# Reshaping a nanobody against a bacterial DUF3795 domain-containing protein

Target, the DUF3795 domain-containing protein: MTDKMVAFCGICCTDCPAYIATQKDDEVEKRKVAEQWSKFSPEKPPLKPEEVECDGCFSISGRLFNYCKECQIRKCGLEKGVKNCAYCDEYLCDKLEKFFTQFPDVKKNLEEIRRSL

Starting nanobody binder, numbered sequentially along its chain: QVKLEESGGGSVQTGGSLRLTCAASGRTSIFYPPGWFRQAPGKEREFVSGIMAFRPEDGYADSVKGRFTISRDNAKNTVDLQMNSLKPEDTAIYYCAAVSFFSSSGEGELEEYWGQGTQVTVSS

Here is the predicted structure of the unmutated complex.
Amino acid sequence: MTDKMVAFCGICCTDCPAYIATQKDDEVEKRKVAEQWSKFSPEKPPLKPEEVECDGCFSISGRLFNYCKECQIRKCGLEKGVKNCAYCDEYLCDKLEKFFTQFPDVKKNLEEIRRSL
Amino acid sequence: QVKLEESGGGSVQTGGSLRLTCAASGRTSIFYPPGWFRQAPGKEREFVSGIMAFRPEDGYADSVKGRFTISRDNAKNTVDLQMNSLKPEDTAIYYCAAVSFFSSSGEGELEEYWGQGTQVTVSS
């Protein structure tokens, strides 16, 4: 069984289809992810299977999906050296509040962690 | 399971406006936020607009940019499509769609969920 990986923002990377396909080295699943993500975001060239490869939010030198490379929450967490935003003294900063407005279920993951601290 | 219901369709004249609502129940994947698609008679279903995961900007097909606006209401768990300056070319059945991803014992499976569609008719 794989340990749960909660990203800086509270997303569970171990539930991400790109992460899962990458860890399995499964080209068919990578292609499915690329096709489905391209379908819901057709403004850009269709994604290639290798472009969805991702080793998770905490990866520094590994494979990382482009949107994760540009994520300001991830950049902030790396700079501060926190395990994730649940451990940050500025919890519920403006970056997190904007993100949680669109994805309130993700906030629950960080709240659970904070309750156990 | 995800269930999607579209509403707000109807008939309008060129230049009119309509607001479509997609009500979602069940868990949708944050990796595939809900989106709007449409299918005109004799044509393939095409992307119209979608909320982009992990990004601040929303996605729009070129043919609707500047005229359509997508928005989310977290309290109602709905995704709305405001359609302004409608043209006869916008006549289609509009579908709300989402993808669910389930992980169980290390296996993930992508499942697409579609609403039944709502008719939009724009007359000359």
């Amino acid at each position: 069984m794989t340990d749960k990986m909660v990203a800086f923002c509270g997303i569970c990377c171990t539930d991400c289809p790109a992460y899962i396909a990458t860890q399995k080295d499964d080209e068919v699943e990578k292609r499915k992810v690329a096709e489905q993500w391209s379908k819901f975001s057709p403004e850009k060239p269709p994604l290639k299977p290798e472009e969805v490869e991702c080793d998770g939010c905490f990866s520094i030198s590994g494979r990382l999906f482009n949107y994760c490379k540009e994520c300001q929450i991830r950049k902030c967490g790396l700079e501060k050296g926190v395990k994730n935003c649940a451990y940050c003294d500025e919890y519920l900063c403006d970056k997190l509040e904007k993100f949680f407005t669109q994805f309130p279920d993700v906030k629950k993951n960080l709240e659970e962690i904070r309750r156990s601290l | 399971q995800v269930k999607l219901e579209e509403s707000g369709g109807g008939s309008v004249q060129t230049g009119g406006s309509l607001r479509l609502t997609c009500a979602a129940s069940g868990r949708t994947s944050i990796f595939y936020p809900p989106g709007w698609f449409r299918q005109a008679p004799g044509k393939e279903r095409e992307f119209v607009s979608g909320i982009m995961a992990f990004r601040p900007e929303d996605g729009y097909a070129d043919s609707v940019k500047g005229r359509f606006t997508i928005s989310r209401d977290n309290a109602k768990n709905t995704v709305d499509l405001q359609m302004n300056s409608l043209k006869p070319e916008d006549t289609a059945i509009y579908y709300c769609a989402a993808v669910s991803f389930f992980s169980s014992s290390g296996e993930g499976e992508l499942e697409e969920y579609w609403g039944q569609g709502t008719q939009v008719t724009v007359s000359s």

All structures and shifts in binding described here came from computation, not measurement.

## CDR3 and the aromatic pair in CDR1

The first variant made the change G108S in CDR3, where glycine had no lasting contact with the target. Once serine was in place, the binder was predicted to bind more tightly. S108 only grazed the target's I20, K24 and E29, so it may have helped by making the loop less flexible. This variant became the template, the best design so far and the basis for further changes.

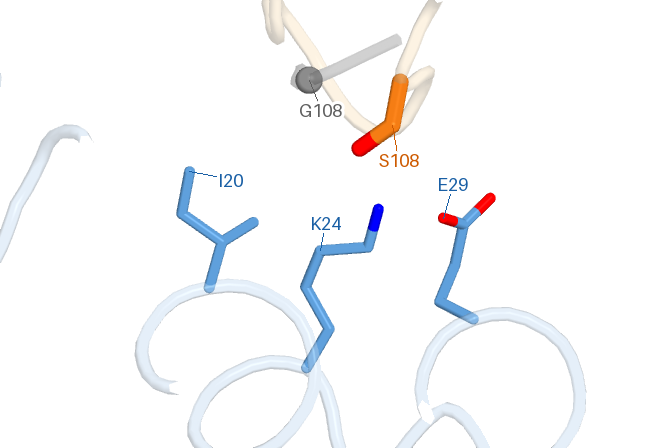
G108S, with the old residue in gray, the new side chain in orange and the target's I20, K24 and E29 in blue. Each close-up shows one of several predicted models, with close polar atoms joined by dashes; some don't hold up in repeat predictions, and the text doesn't count them.

The next variant combined F31Y, S103L and E112R. F31 had packed against the target's I11, D15, C16 and P17, with a backbone hydrogen bond to its W37. S103 had brushed the target's I20, while E112 had hydrogen-bonded to its Q36 and formed a salt bridge with its K39. The predicted outcome, relative to the template, was a large loss. No reliable pose emerged. Arginine might have repelled the target's K39, but no single change could be blamed.

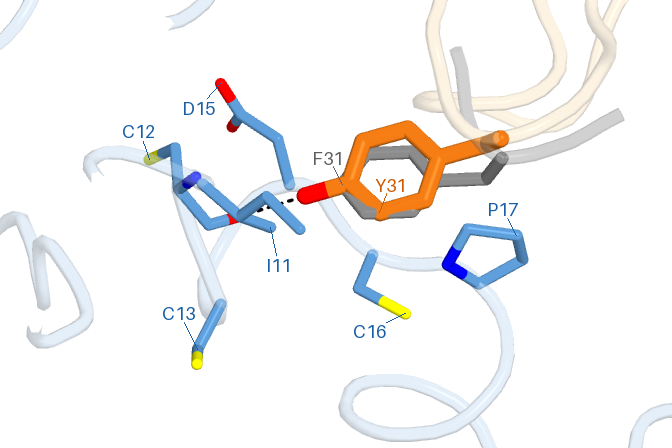
F31Y among the target's I11, C12, C13, D15, C16 and P17.

Y32L replaced a CDR1 ring that lay against the target's P17, Q36 and W37. Predicted binding placed it far below the template. The binder could not be positioned with confidence, suggesting that it needed tyrosine's broad, flat face against the proline and tryptophan.

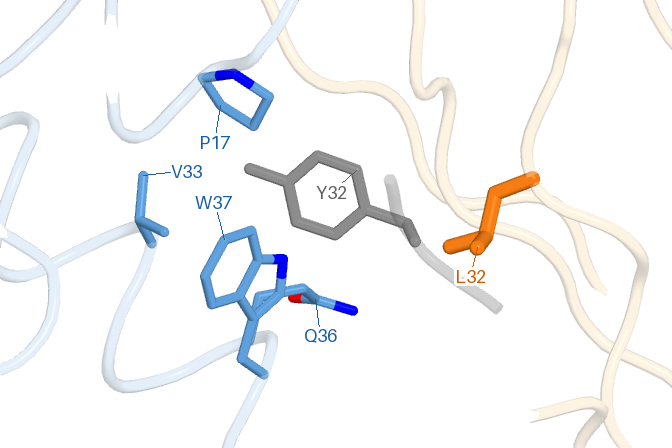
Y32L laid onto the earlier pose, with the target's P17, V33, Q36 and W37.

Y32V, P33K and S108K changed that same tyrosine, a proline that grazed the target's F40, and the serine near its I20, K24 and E29. In the modelling, the trio appeared to compromise binding. The pose was again uncertain, leaving the lost ring and the added positive charges as possible causes.

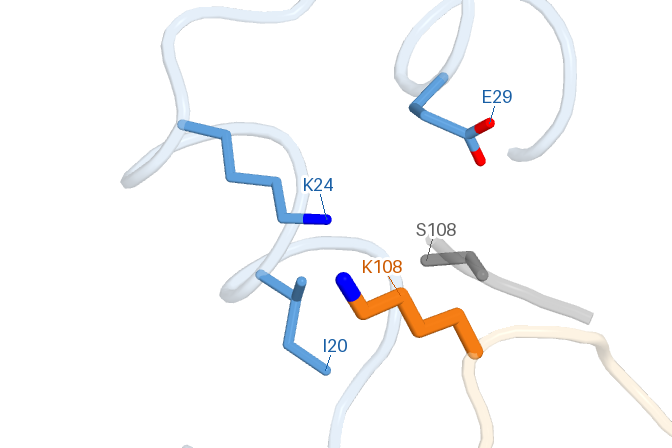
S108K beside the target's I20, K24 and E29.

S103L was then tried alone, replacing the serine that only just reached the target's I20. The expectation from the model was stronger binding. L103 packed against that isoleucine, probably covering a nonpolar patch too large for serine. Elsewhere, the binder's F47, M52 and V99 gained contacts with the target's S41, P42 and F40, respectively. S103L joined G108S in the template, showing that a losing combination could hide a useful change.

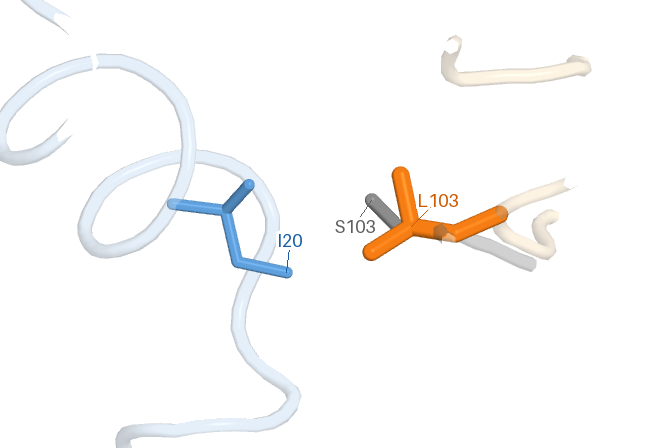
S103L next to the target's I20.

## The CDR2 loop

R55Q removed the charge from an arginine that formed a salt bridge with the target's E43 and leaned on its Y67. With glutamine in place, the binder was predicted to bind more loosely than the template. Q55 kept the tyrosine contact but not the salt bridge, so the charge pair probably mattered.

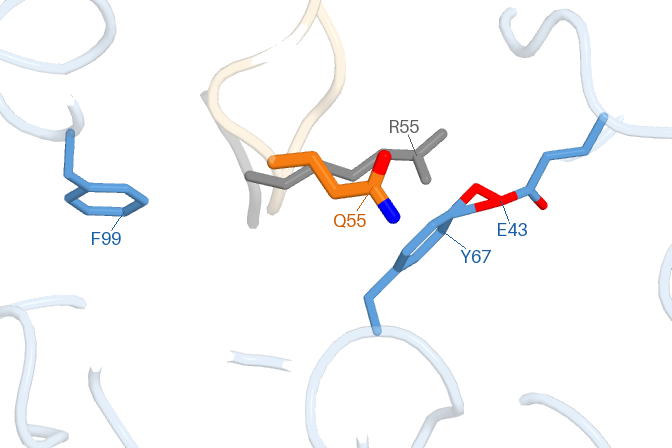
R55Q with the target's E43, Y67 and F99.

A53V enlarged a residue that lightly touched the target's Y67 and F103. Compared with the template, the computed result was a loss. V53 settled against the target's F103, but the binder's F37, F54 and R55 lost their packing with the target's K39, I11 and Y67, respectively. The branched side chain may have won its own contact by displacing others.

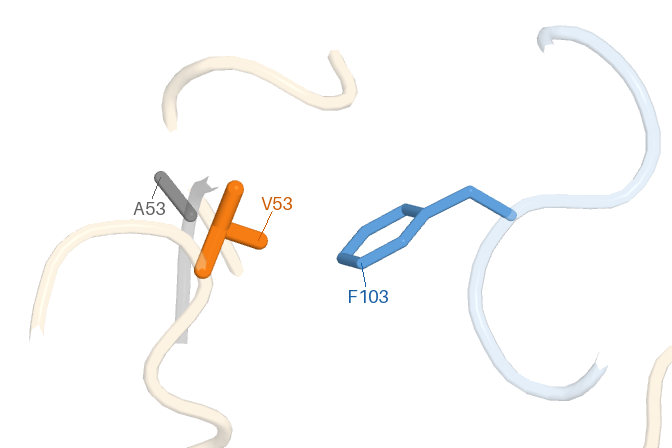
A53V beside the target's F103.

## CDR3 along the target's helices

V99I, F101Y and L110F came together. V99 had rested on the target's F40, F101 on its P17 and I20, and L110 on its Q36. The prediction put this variant above the template. I99 now reached the target's Q36 as well as F40, Y101 kept its P17 contact and hydrogen-bonded to the backbone of the target's D15, and F110 spanned the target's K32 and Q36.

The binder's I30 also gained packing with the target's I11 and F103, as did L103 with the target's D15, although S108 and E112 lost hydrogen bonds to the target's E29 and Q36. Fuller packing and the new hydroxyl plausibly outweighed those losses. No change could be credited alone, and all three entered the template.

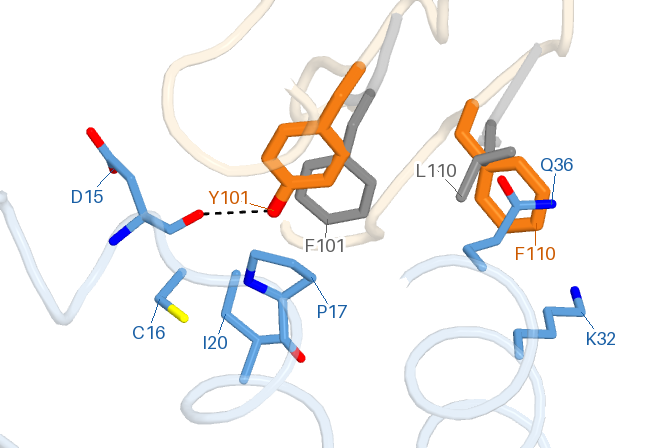
F101Y and L110F with the target's D15, C16, P17, I20, K32 and Q36.

A98I altered an alanine that skimmed the target's F40. According to the calculations, it appeared to impair binding severely. I98 still only skimmed that ring. The binder's Y32 and S108 gained hydrogen bonds, but its F37, I51 and M52 lost packing with the target's K39, Q102 and P42, respectively. Bulk at the base of CDR3 may have disturbed how the binder sat.

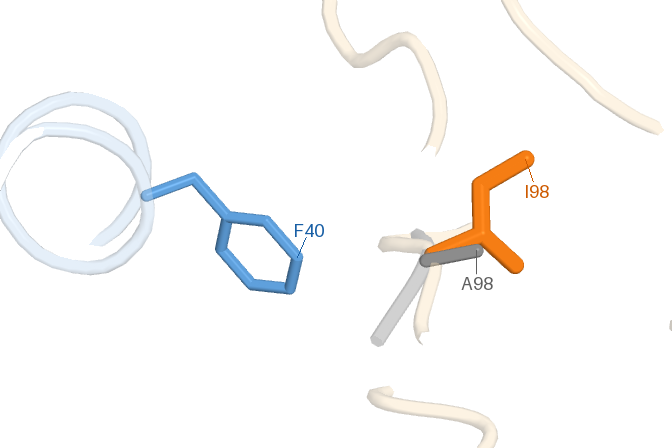
A98I near the target's F40.

## CDR1 and CDR3 around the target's P17

F31Y, now alone, added a hydroxyl to the ring nestled among the target's I11, D15, C16 and P17. The forecast was much weaker binding than the template's. Y31 kept that packing and hydrogen-bonded to the backbone of the target's C12, but the backbone bond to its W37 disappeared. The binder's I30 also left the target's I11 and F103 for its D105. Accommodating the hydroxyl probably pushed CDR1 out of a snug fit.

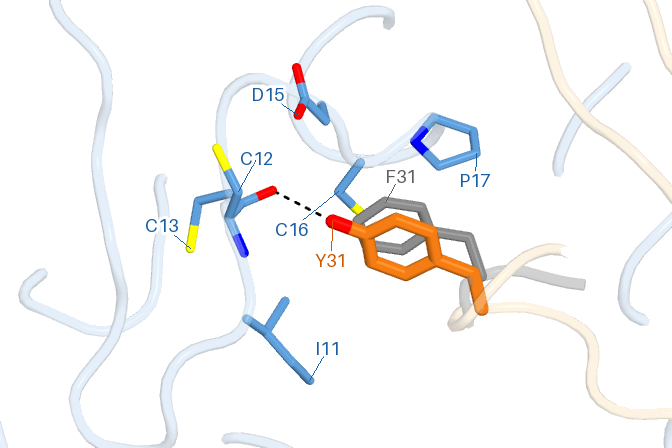
F31Y with the target's I11, C12, C13, D15, C16 and P17.

F31L, P34A and E107V changed the same phenylalanine, a proline that grazed the target's F40, and a glutamate paired with its K24. Carrying these changes, the binder was predicted to hold the target far more loosely. L31 made no stable contact, V107 could not form the salt bridge, and the pose shifted, drawing the binder's Y32 off the target's P17. Losing the ring, the charge or both could have been responsible.

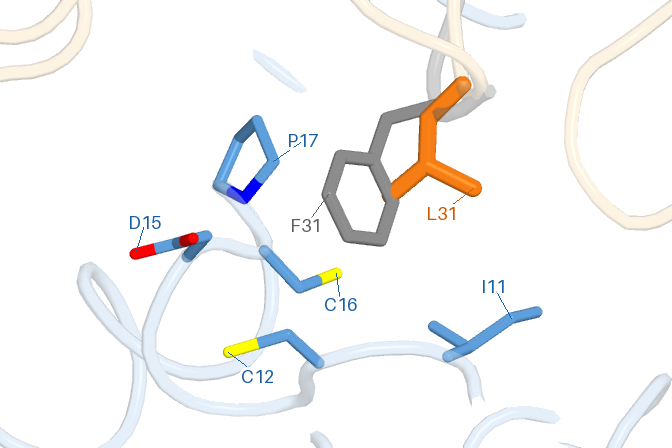
F31L with the target's I11, C12, D15, C16 and P17.

Another variant joined R27I, Y32H and Y101R. R27 had no consistent partner, Y32 lay on the target's P17, Q36 and W37, and Y101 engaged the target's P17 and D15 backbone. Against the template, the modelled outcome was a heavy loss. No trustworthy pose was available to explain it, though replacing both tyrosines around the target's P17 was a plausible cause.

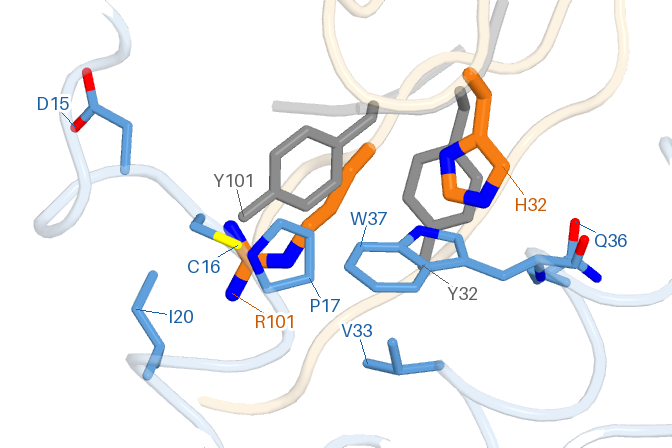
Y32H and Y101R with the target's D15, C16, P17, I20, V33, Q36 and W37.

L103R exchanged the leucine lying against the target's D15 and I20 for arginine. Its computed binding fell far below the template's. R103 still packed against the target's I20 but brought a positive charge close to its K24, and the binder's F54 and P56 lost contacts in CDR2. Repulsion probably made arginine a poor match for a patch that suited leucine.

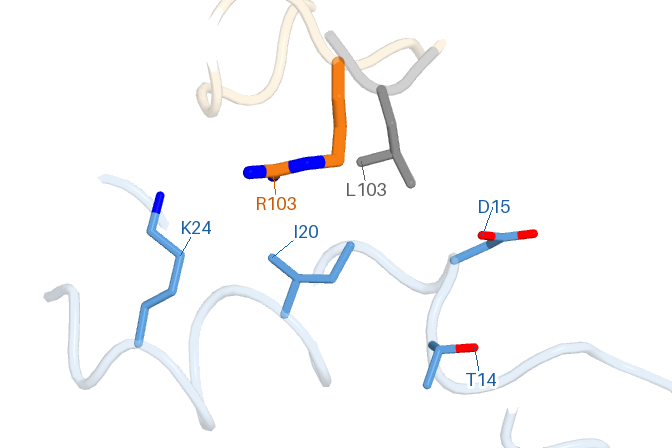
L103R among the target's T14, D15, I20 and K24.

F31I put a branched side chain in place of the ring contacting the target's I11, D15, C16 and P17. In the prediction, it appeared to compromise binding badly. No dependable pose was found. Taken with the tyrosine and leucine variants, this suggested that the site needed phenylalanine's particular shape as well as its nonpolar character.

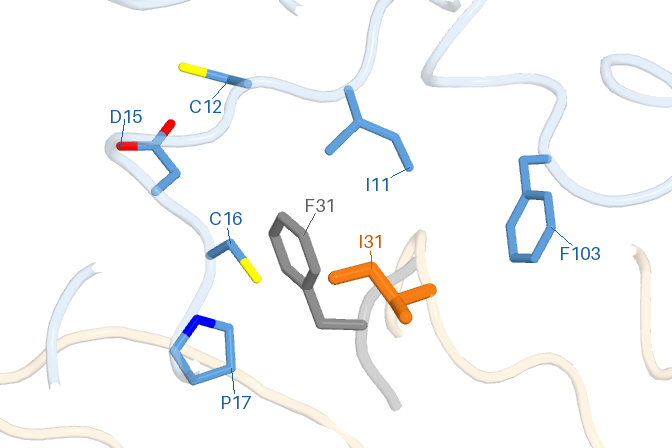
F31I with the target's I11, C12, D15, C16, P17 and F103.

## The loops around the target's W37 and F40

M52F replaced a flexible CDR2 methionine that lay along the target's S41 and P42. The model's estimate was that it greatly weakened binding. F52 packed against the target's W37 and F65 instead, while the binder's I30 lost the target's I11 and F103, and P56 lost the target's K98. The rigid ring seemed to find room at its neighbours' expense.

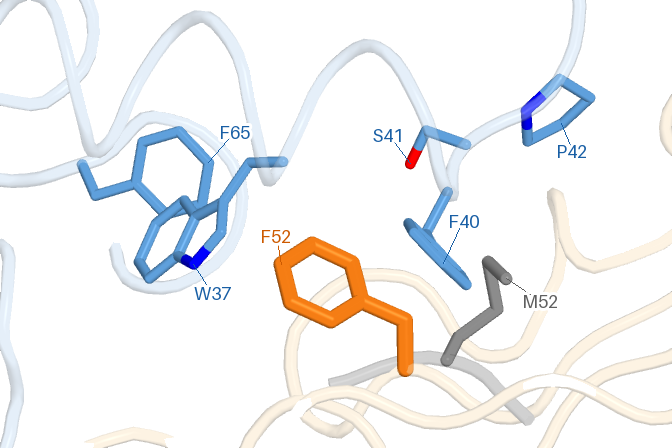
M52F with the target's W37, F40, S41, P42 and F65.

G35E, Y101W and L103F each added bulk. G35 had brushed the target's F40, Y101 had engaged its D15 and P17, and L103 had covered its D15 and I20. Once these changes were made, the binder was expected to bind far more loosely than the template. Its placement was uncertain, so a buried charge and crowding by the larger rings remained only possible explanations.

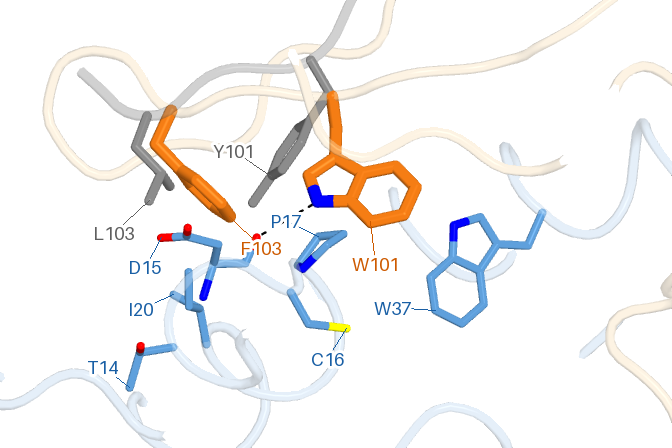
Y101W and L103F with the target's T14, D15, C16, P17, I20 and W37.

## The whole interface

The best design carried G108S, S103L, V99I, F101Y and L110F. It was predicted to bind far better than the starting nanobody, with moderate confidence in the modelled interface.

Final sequence: QVKLEESGGGSVQTGGSLRLTCAASGRTSIFYPPGWFRQAPGKEREFVSGIMAFRPEDGYADSVKGRFTISRDNAKNTVDLQMNSLKPEDTAIYYCAAISYFLSSGESEFEEYWGQGTQVTVSS

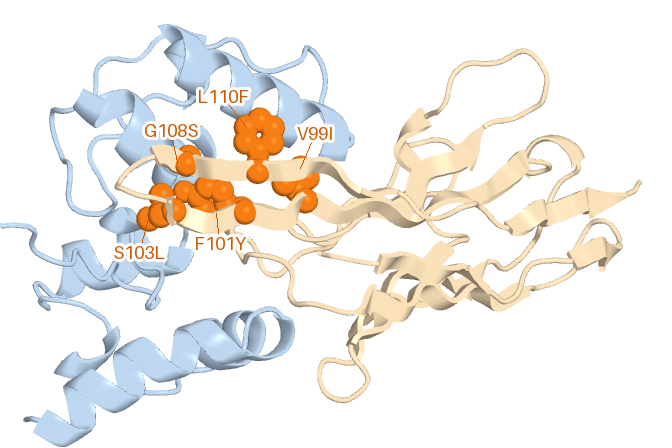
The final complex, with the target in pale blue, the binder in pale orange and side chains that differ from the start as orange spheres.

The predictions favored a binder that kept F31 and Y32 as aromatic anchors around the target's I11, P17 and W37. In CDR2 they preferred flexible M52, small A53 and positive R55 opposite the target's E43. The binder's framework residues F37 and F47 covered the target's F40, and its E57, E107 and E112 paired with the target's K98, K24 and K39, though none of these was tested alone.

All the retained changes lay in CDR3: serine at 108, nonpolar leucine at 103 against the target's I20, and I99, Y101 and F110 as a group. The predictions argued against replacing either CDR1 anchor, adding bulk at binder positions 52, 53 or 98, neutralizing R55, or placing a positive charge at 103 near the target's K24. Overall, they favored modestly fuller CDR3 side chains that left the anchoring rings in place.